# Minibinder mutations against LivG

The target is the probable branched-chain amino acid transport ATP-binding protein LivG.

Target sequence: MSEPAAGETAEASPAATEATTSTTGNDPILAVESLQKRFGGITAVDGATFTIDRGSITGLIGPNGAGKSTTFNCITGVHTPDSGRVVFDGTDITGRSTDWIATRGLVRTFQIARELPAMTVLENMLLAPTDQRGESLWQSVLPGARDAVVEQEKQLRERAWEILEFFEIDHLAEEKAGTLSGGQRKLLELARALLTDPDLLLLDEPMAGVNPSLERKLLDRIHTLQDDGYSFLLVEHDMDLIMEHCERVIVLHHGAVLDAGDPAAVKQTRT

Starting binder sequence: MKTEDEEYLEMRSRMIFRLYDNGYVKQFNQRASKYPEIKKYLEQFVEETGGKGTPEDFVEYVLRKR

In silico complex, binder last:
């Protein structure tokens, strides 16, 4: 019965702040530290060091062969780096499996299995990887496991419909994925990634081959997700897109970070 | 009006059959392993029918056998 002693002003955010103080504040969602990867005699990533701010849209650019794909593969666990560290949301994920990393909330769109042309759009959503923490709980041998599986599937289906509506492709839910336009496939690809409930999305040339109208729609949705707390790392070749939509850019060259910072400042230095 | 349990059983069965029928081996193996009862019904269905039929034919088979 000491309710009055708590005072509302003292209680504004203490619990939330206390729960996250060990790794929060302006801490990055991703830190890549002296990342090294070689393939035979070829050094693909050579000491790459950079961070991604929470809730940001960051661009990654560089010429072909600069190490962009290898860097993404090391971050996502497709490749094990030869040395260096990758820290995601305060957790060292270096050398962990792709599945484990995805359950932590770091998802690359192409690492979601490609859509199956003969399955419907909705079926392709439901086949996307789900939160393994939730799956692990419901896969236990506890009595009533079937009822728990049904409830989990209901929640997944409801989320799938919400995401399809968000991308304005819900009208295609029962269409075979093979009938989708290239632009609609990119929306589905992002929708499937979003269903996994990520905190950081790695997008590999998401605007490649997209007409200007769909590009604006995709970017508007990405900014809406950013406003909701999602973080993005984009590989793109179009510096104008980076200038308009990213808060930071990271320039790779010969497997290392050549420059990083505000896109306008980086562009001026390079011209 | 179907029960909620029947609705999701139908959905799982339809997806598993469609994965099988279209030769999506990797995805079939992954999904079917979560539902060994439906996988067993599919094996029986294939033995009895040669795998011919629609996803709905398999759904009806599953509902009758459960």

All structures and mutation effects here are computed predictions, not experimental measurements.

## Trial 1: Arg12His and Glu37Ala

With Arg12His and Glu37Ala, predicted binding is about unchanged from the baseline, the best design so far and initially the starting binder. In binder helix 1, Arg12 forms a salt bridge with target Glu153, which the shorter histidine hardly reaches. Alanine at 37 gives up a faint contact with target Arg146. The bridge appears dispensable here, but neither mutation is kept.

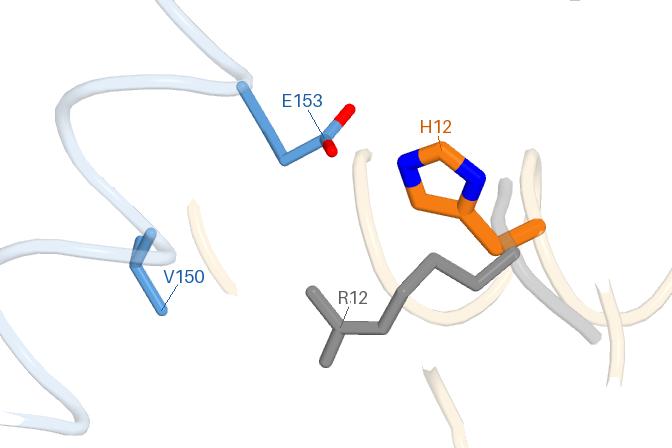
Arg12His near target Val150 and Glu153, with the old side chain gray, the new one orange and target residues blue. Throughout, dashed lines are the polar contacts of just the one model drawn; the discussion ignores those that don't recur across predictions.

## Trial 2: Asn22Gln and Tyr35Ala

The binding prediction for Asn22Gln with Tyr35Ala is essentially no change. Glutamine rests against target Ala118, as asparagine does. Alanine at loop position 35 loses the hydrogen bond to target Glu153, and binder Tyr8 leaves target Arg157. These losses carry no evident net cost, and the baseline stands.

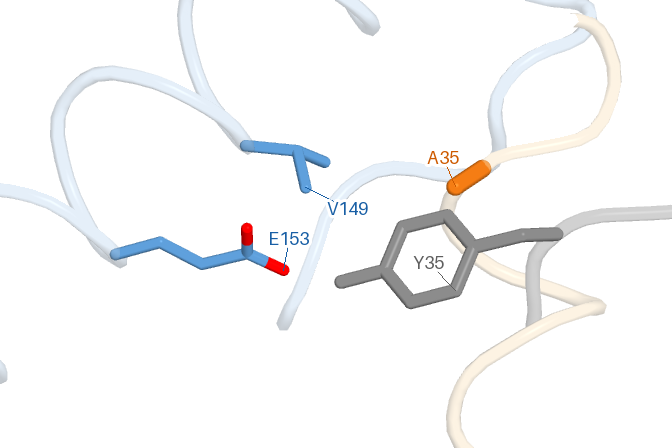
Tyr35Ala near target Val149 and Glu153.

## Trial 3: Met15Leu and Gln27Leu

The binder is altered by Met15Leu and Gln27Leu, and its predicted grip loosens. The leucines keep the same target partners: Glu123 and Leu127 for position 15, Leu116 for position 27. However, binder Tyr24 loses its hydrogen bond to the backbone of target Ala118. That may explain the decline, though neither mutation can be singled out. Both are dropped.

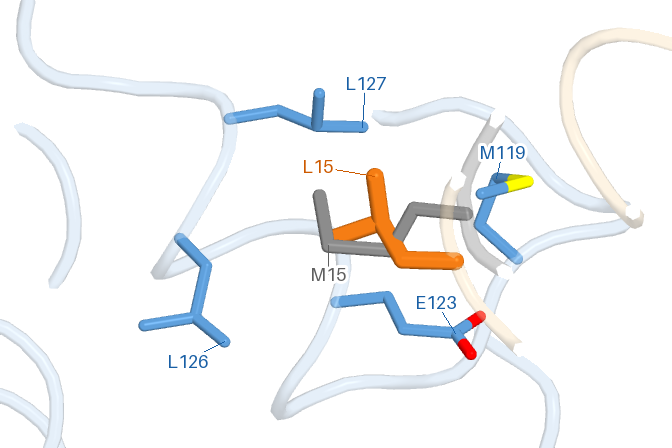
Met15Leu among target Met119, Glu123, Leu126 and Leu127.

## Trial 4: Leu19Asn

When Leu19Asn is introduced into the baseline, predicted binding declines sharply. Binder Leu19, in helix 1, sits against target Met119 and Leu127, whereas the variant cannot be placed reliably on the target. A polar amide probably suits this hydrophobic patch poorly, since it must shed water with little in return. Leucine stays.

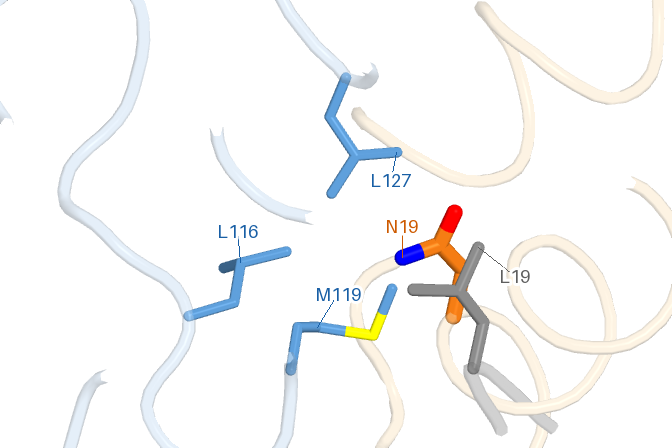
Leu19Asn beside target Leu116, Met119 and Leu127.

## Trial 5: Arg18Trp and Gln27Ala

The variant with Arg18Trp and Gln27Ala is predicted to be a much weaker binder. In the baseline, binder Arg18 lies against target Met119 and pairs with target Glu123, while binder Gln27 meets target Leu116. Tryptophan has no charge and alanine little reach, so either could be responsible. The variant's binding geometry is uncertain, and it is discarded.

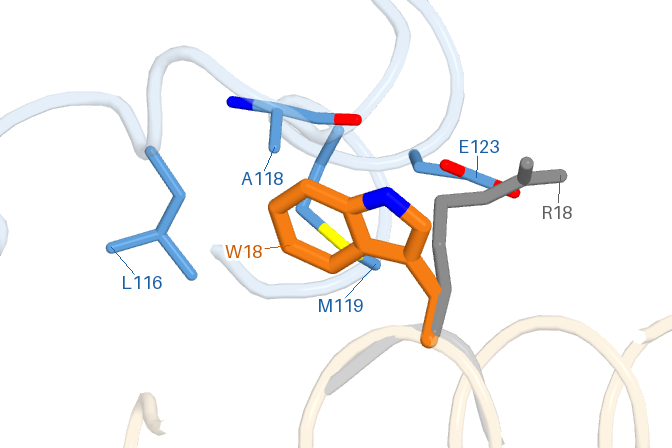
Arg18Trp overlaid on the baseline pose, with target Leu116, Ala118, Met119 and Glu123.

## Trial 6: Leu19Ile and Tyr35Trp

For Leu19Ile with Tyr35Trp, predicted binding moves in no clear direction. Isoleucine keeps contact with target Met119 but loses Leu127. Tryptophan retains a hydrogen bond to target Glu153 and also presses against it, while binder Arg12 loses its salt bridge there. Position 19 seems to accept another hydrophobic residue, at least in this pairing. The baseline is unchanged.

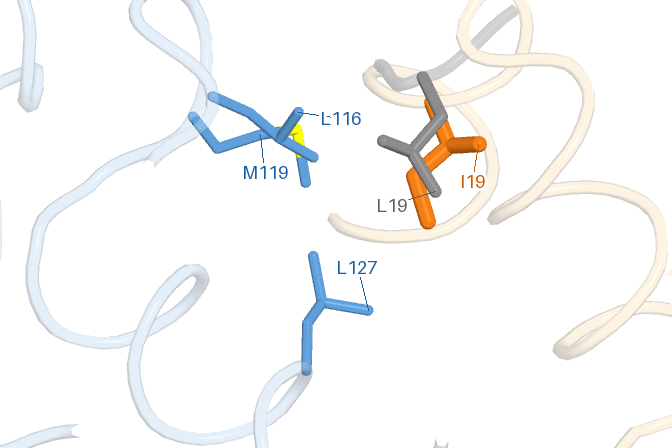
Leu19Ile beside target Leu116, Met119 and Leu127.

## Trial 7: Arg18Ala and Tyr24Phe

With Arg18Ala and Tyr24Phe, predicted binding deteriorates greatly relative to the baseline, and no dependable model of the complex emerges. Alanine cannot form the salt bridge to target Glu123. Phenylalanine lacks the hydroxyl that likely ties binder Tyr24 to the backbone of target Ala118. Either polar link, or both, may help position the binder. The pair is dropped.

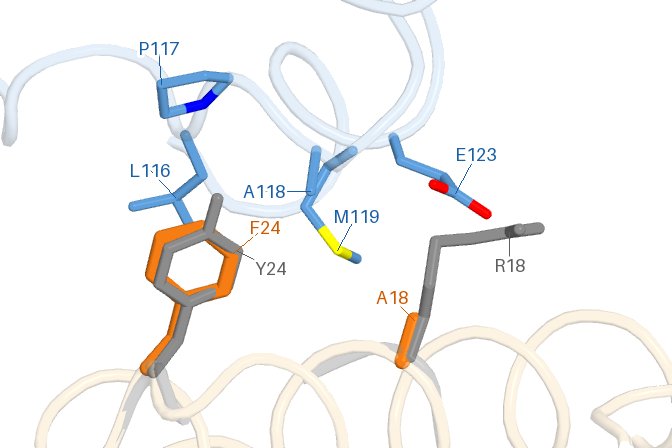
Arg18Ala and Tyr24Phe overlaid on the baseline pose, with target Leu116, Pro117, Ala118, Met119 and Glu123.

## Trial 8: Met15Phe

The binding prediction for Met15Phe is no appreciable change. The ring keeps methionine's target partners, Glu123 and Leu127, and adds Met119 and Leu126. Elsewhere, binder Gln27 and Tyr35 gain packing, but binder Tyr8 separates from target Glu153 and binder Met11 from target Leu126. Gains and losses may cancel, and methionine stays.

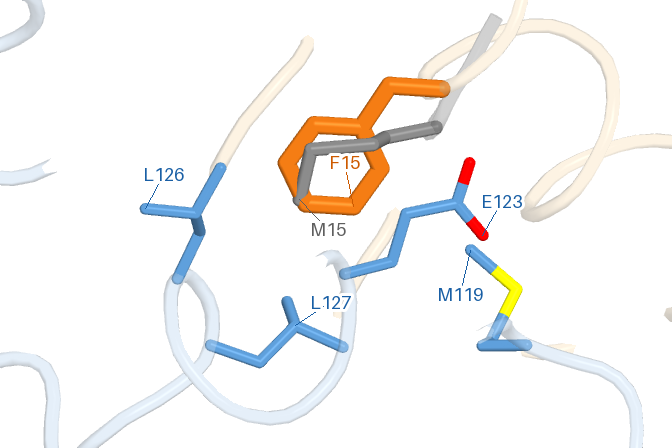
Met15Phe among target Met119, Glu123, Leu126 and Leu127.

## Trial 9: Lys34Leu

The binder is altered by Lys34Leu, and its predicted grip tightens. Lysine, in helix 2, lies against target Glu135, whereas leucine only grazes target Ser140 and Val149. Neighboring binder Tyr35 now settles against target Glu153. The benefit may be indirect, as leucine's own contacts hardly explain it. This variant becomes the baseline.

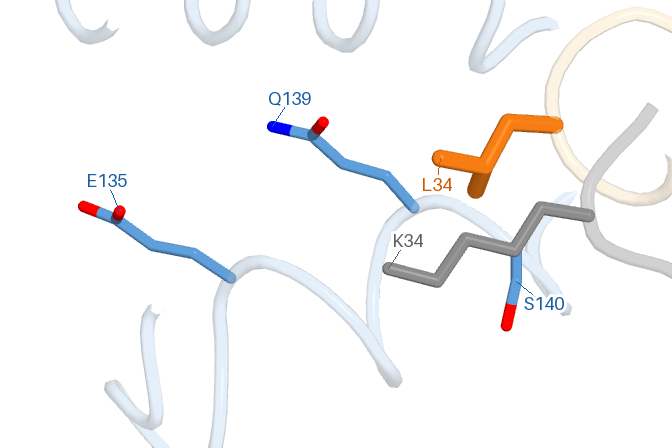
Lys34Leu near target Glu135, Gln139 and Ser140.

## Trial 10: Leu34Val and Tyr35Val

When Leu34Val and Tyr35Val enter the baseline, predicted binding declines. Binder Val34 meets target Val149, but Val35 loses tyrosine's hydrogen bond and packing with target Glu153. A new salt bridge from binder Arg31 to that glutamate apparently does not compensate. Since removing the tyrosine is tolerated in trial 2, the backbone preferences of the branched valines may also matter. Neither is kept.

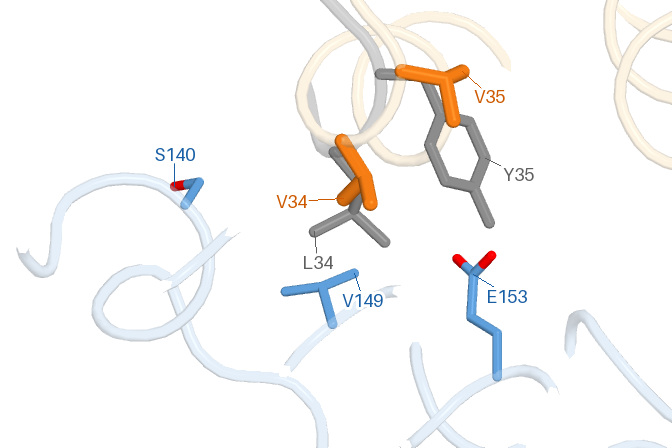
Leu34Val and Tyr35Val near target Ser140, Val149 and Glu153.

## Trial 11: Glu4Asp and Met15Gln

The variant with Glu4Asp and Met15Gln, both in helix 1, is predicted to be a stronger binder. Aspartate preserves the salt bridge to target Lys154, though it sits near the like charge of target Glu151. Glutamine gives up target Leu127 but stays against target Glu123 and hydrogen-bonds to its backbone.

The binder also shifts. Its Asp5 pairs with target Arg146, its Tyr8 trades target Lys154 for Val149 and Val150, and its Arg31 loses a hydrogen bond to the backbone of target Leu126. The gain may come from this new seating and cannot be assigned to one mutation. Both join the baseline.

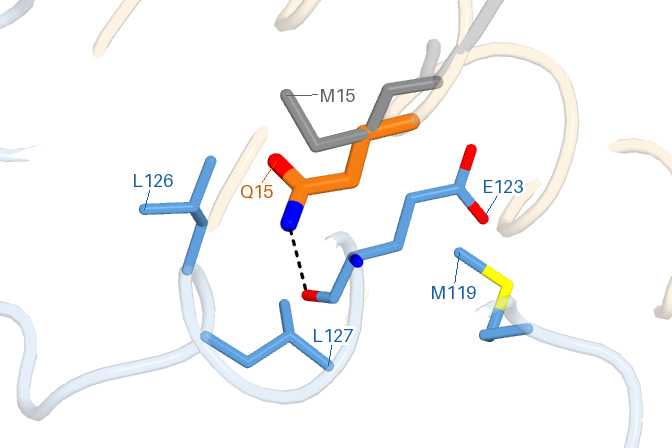
Met15Gln among target Met119, Glu123, Leu126 and Leu127.

## Trial 12: Asp4Gly

For Asp4Gly, predicted binding moves steeply downward. Glycine loses the salt bridge and packing with target Lys154 and merely brushes target Val150 and Arg157. The charge pair probably outweighs any repulsion from target Glu151, and glycine may also weaken helix 1. Aspartate stays.

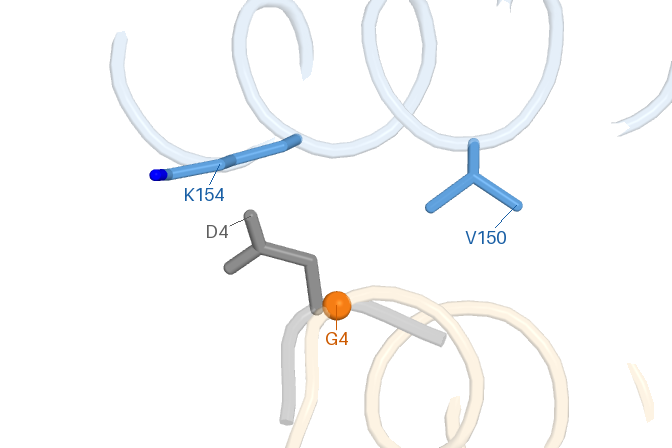
Asp4Gly near target Val150 and Lys154.

## Trial 13: Asp21Lys and Leu34Lys

With Asp21Lys and Leu34Lys, predicted binding improves on the baseline. Binder position 21, in helix 1, has no consistent target contact before or after. Position 34 returns to its original lysine, exchanging a marginal contact with target Leu137 for one with target Asp131. These contacts do not explain the gain, although longer-range attraction to acidic target residues is possible. Both mutations are carried forward.

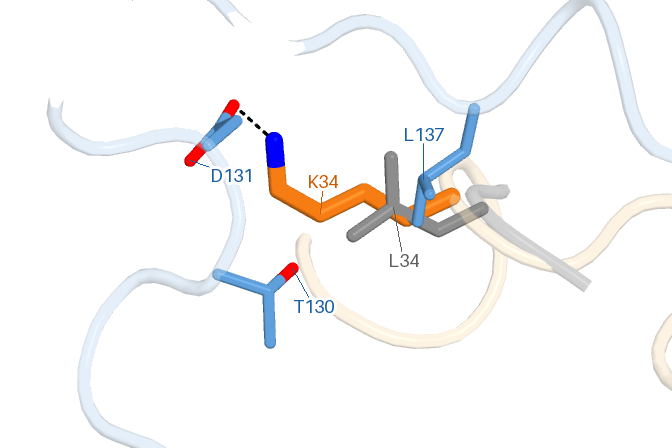
Leu34Lys near target Thr130, Asp131 and Leu137.

## Trial 14: Met11Trp and Glu37Trp

The binder is altered by Met11Trp and Glu37Trp, and its predicted grip loosens greatly. Tryptophan at 11 meets the same target residues as methionine: Leu122, Glu123, Leu126 and Arg157. In helix 3, tryptophan at 37 lies against target Arg146 and Val149 but forfeits the salt bridge that glutamate now makes with Arg146. Crowding at 11 or the lost charge at 37 could be the cause. Both are dropped.

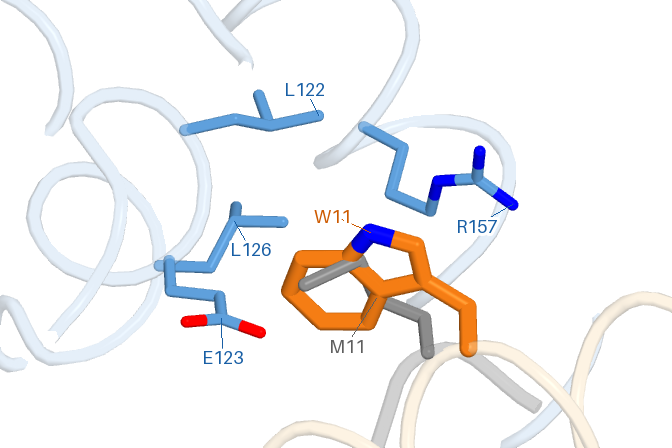
Met11Trp among target Leu122, Glu123, Leu126 and Arg157.

## Trial 15: Glu7Asn and Asn22Gln

When Glu7Asn and Asn22Gln are introduced, predicted binding declines sharply. Binder Glu7 forms a salt bridge with target Arg157, which neutral asparagine scarcely reaches. Glutamine at 22 keeps its contact with target Ala118 and is tolerated in trial 2, so the lost bridge is the likelier cause, though it is not tested alone. The baseline stands.

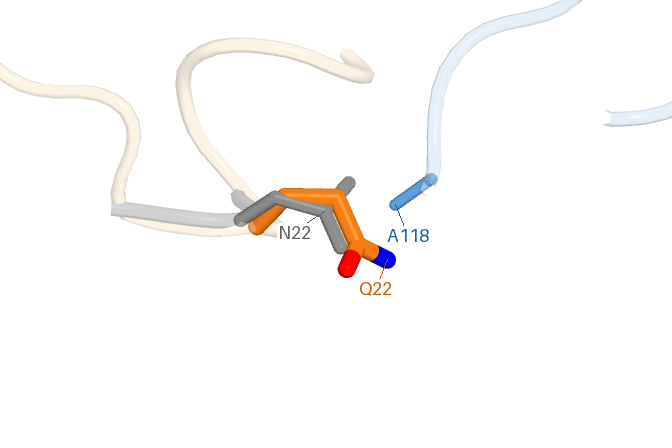
Asn22Gln beside target Ala118.

## The best design

The best design comes from trial 13 and is predicted to bind far better than the start, with a confidently modelled interface. It carries Glu4Asp, Met15Gln and Asp21Lys, with position 34 back at lysine.

Final binder sequence: MKTDDEEYLEMRSRQIFRLYKNGYVKQFNQRASKYPEIKKYLEQFVEETGGKGTPEDFVEYVLRKR

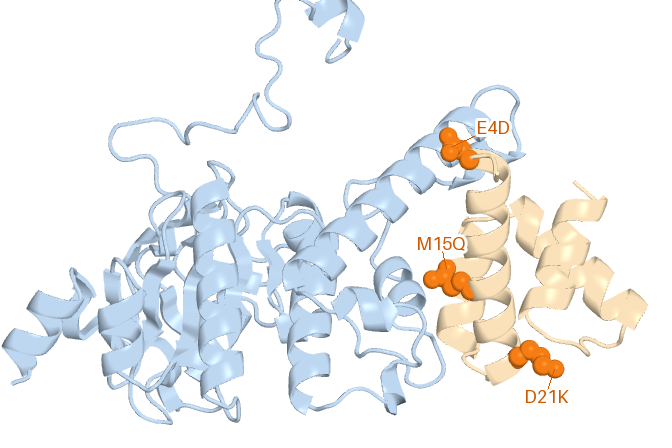
The final complex, with the target pale blue, the binder pale orange and side chains that differ from the start as orange spheres.

## What LivG wants from a binder

The predictions favor an interface carried mainly by helix 1, with acidic side chains facing the target's basic ones. Binder Asp4 pairs with target Lys154, binder Glu7 with target Arg157, and binder Asp5 and Glu37 with target Arg146. Binder Tyr8 and Met11 supply the neighboring packing.

Further along the binder, the favored design has glutamine at 15 and arginine at 18 to engage target Glu123, and a hydrophobic residue at 19 against target Met119. Tyrosines at 24 and 35 hydrogen-bond to the target's Ala118 backbone and Glu153, respectively.

The clearest predicted liabilities are glycine at binder position 4 and asparagine at 19, each tested alone. Paired mutations also argue against removing the charges at 7, 18 or 37, removing the hydroxyl at 24, or placing tryptophan at 11, though their separate costs are unknown. Leucines at 15 and 27 together, and valines at 34 and 35 together, are disfavored as well.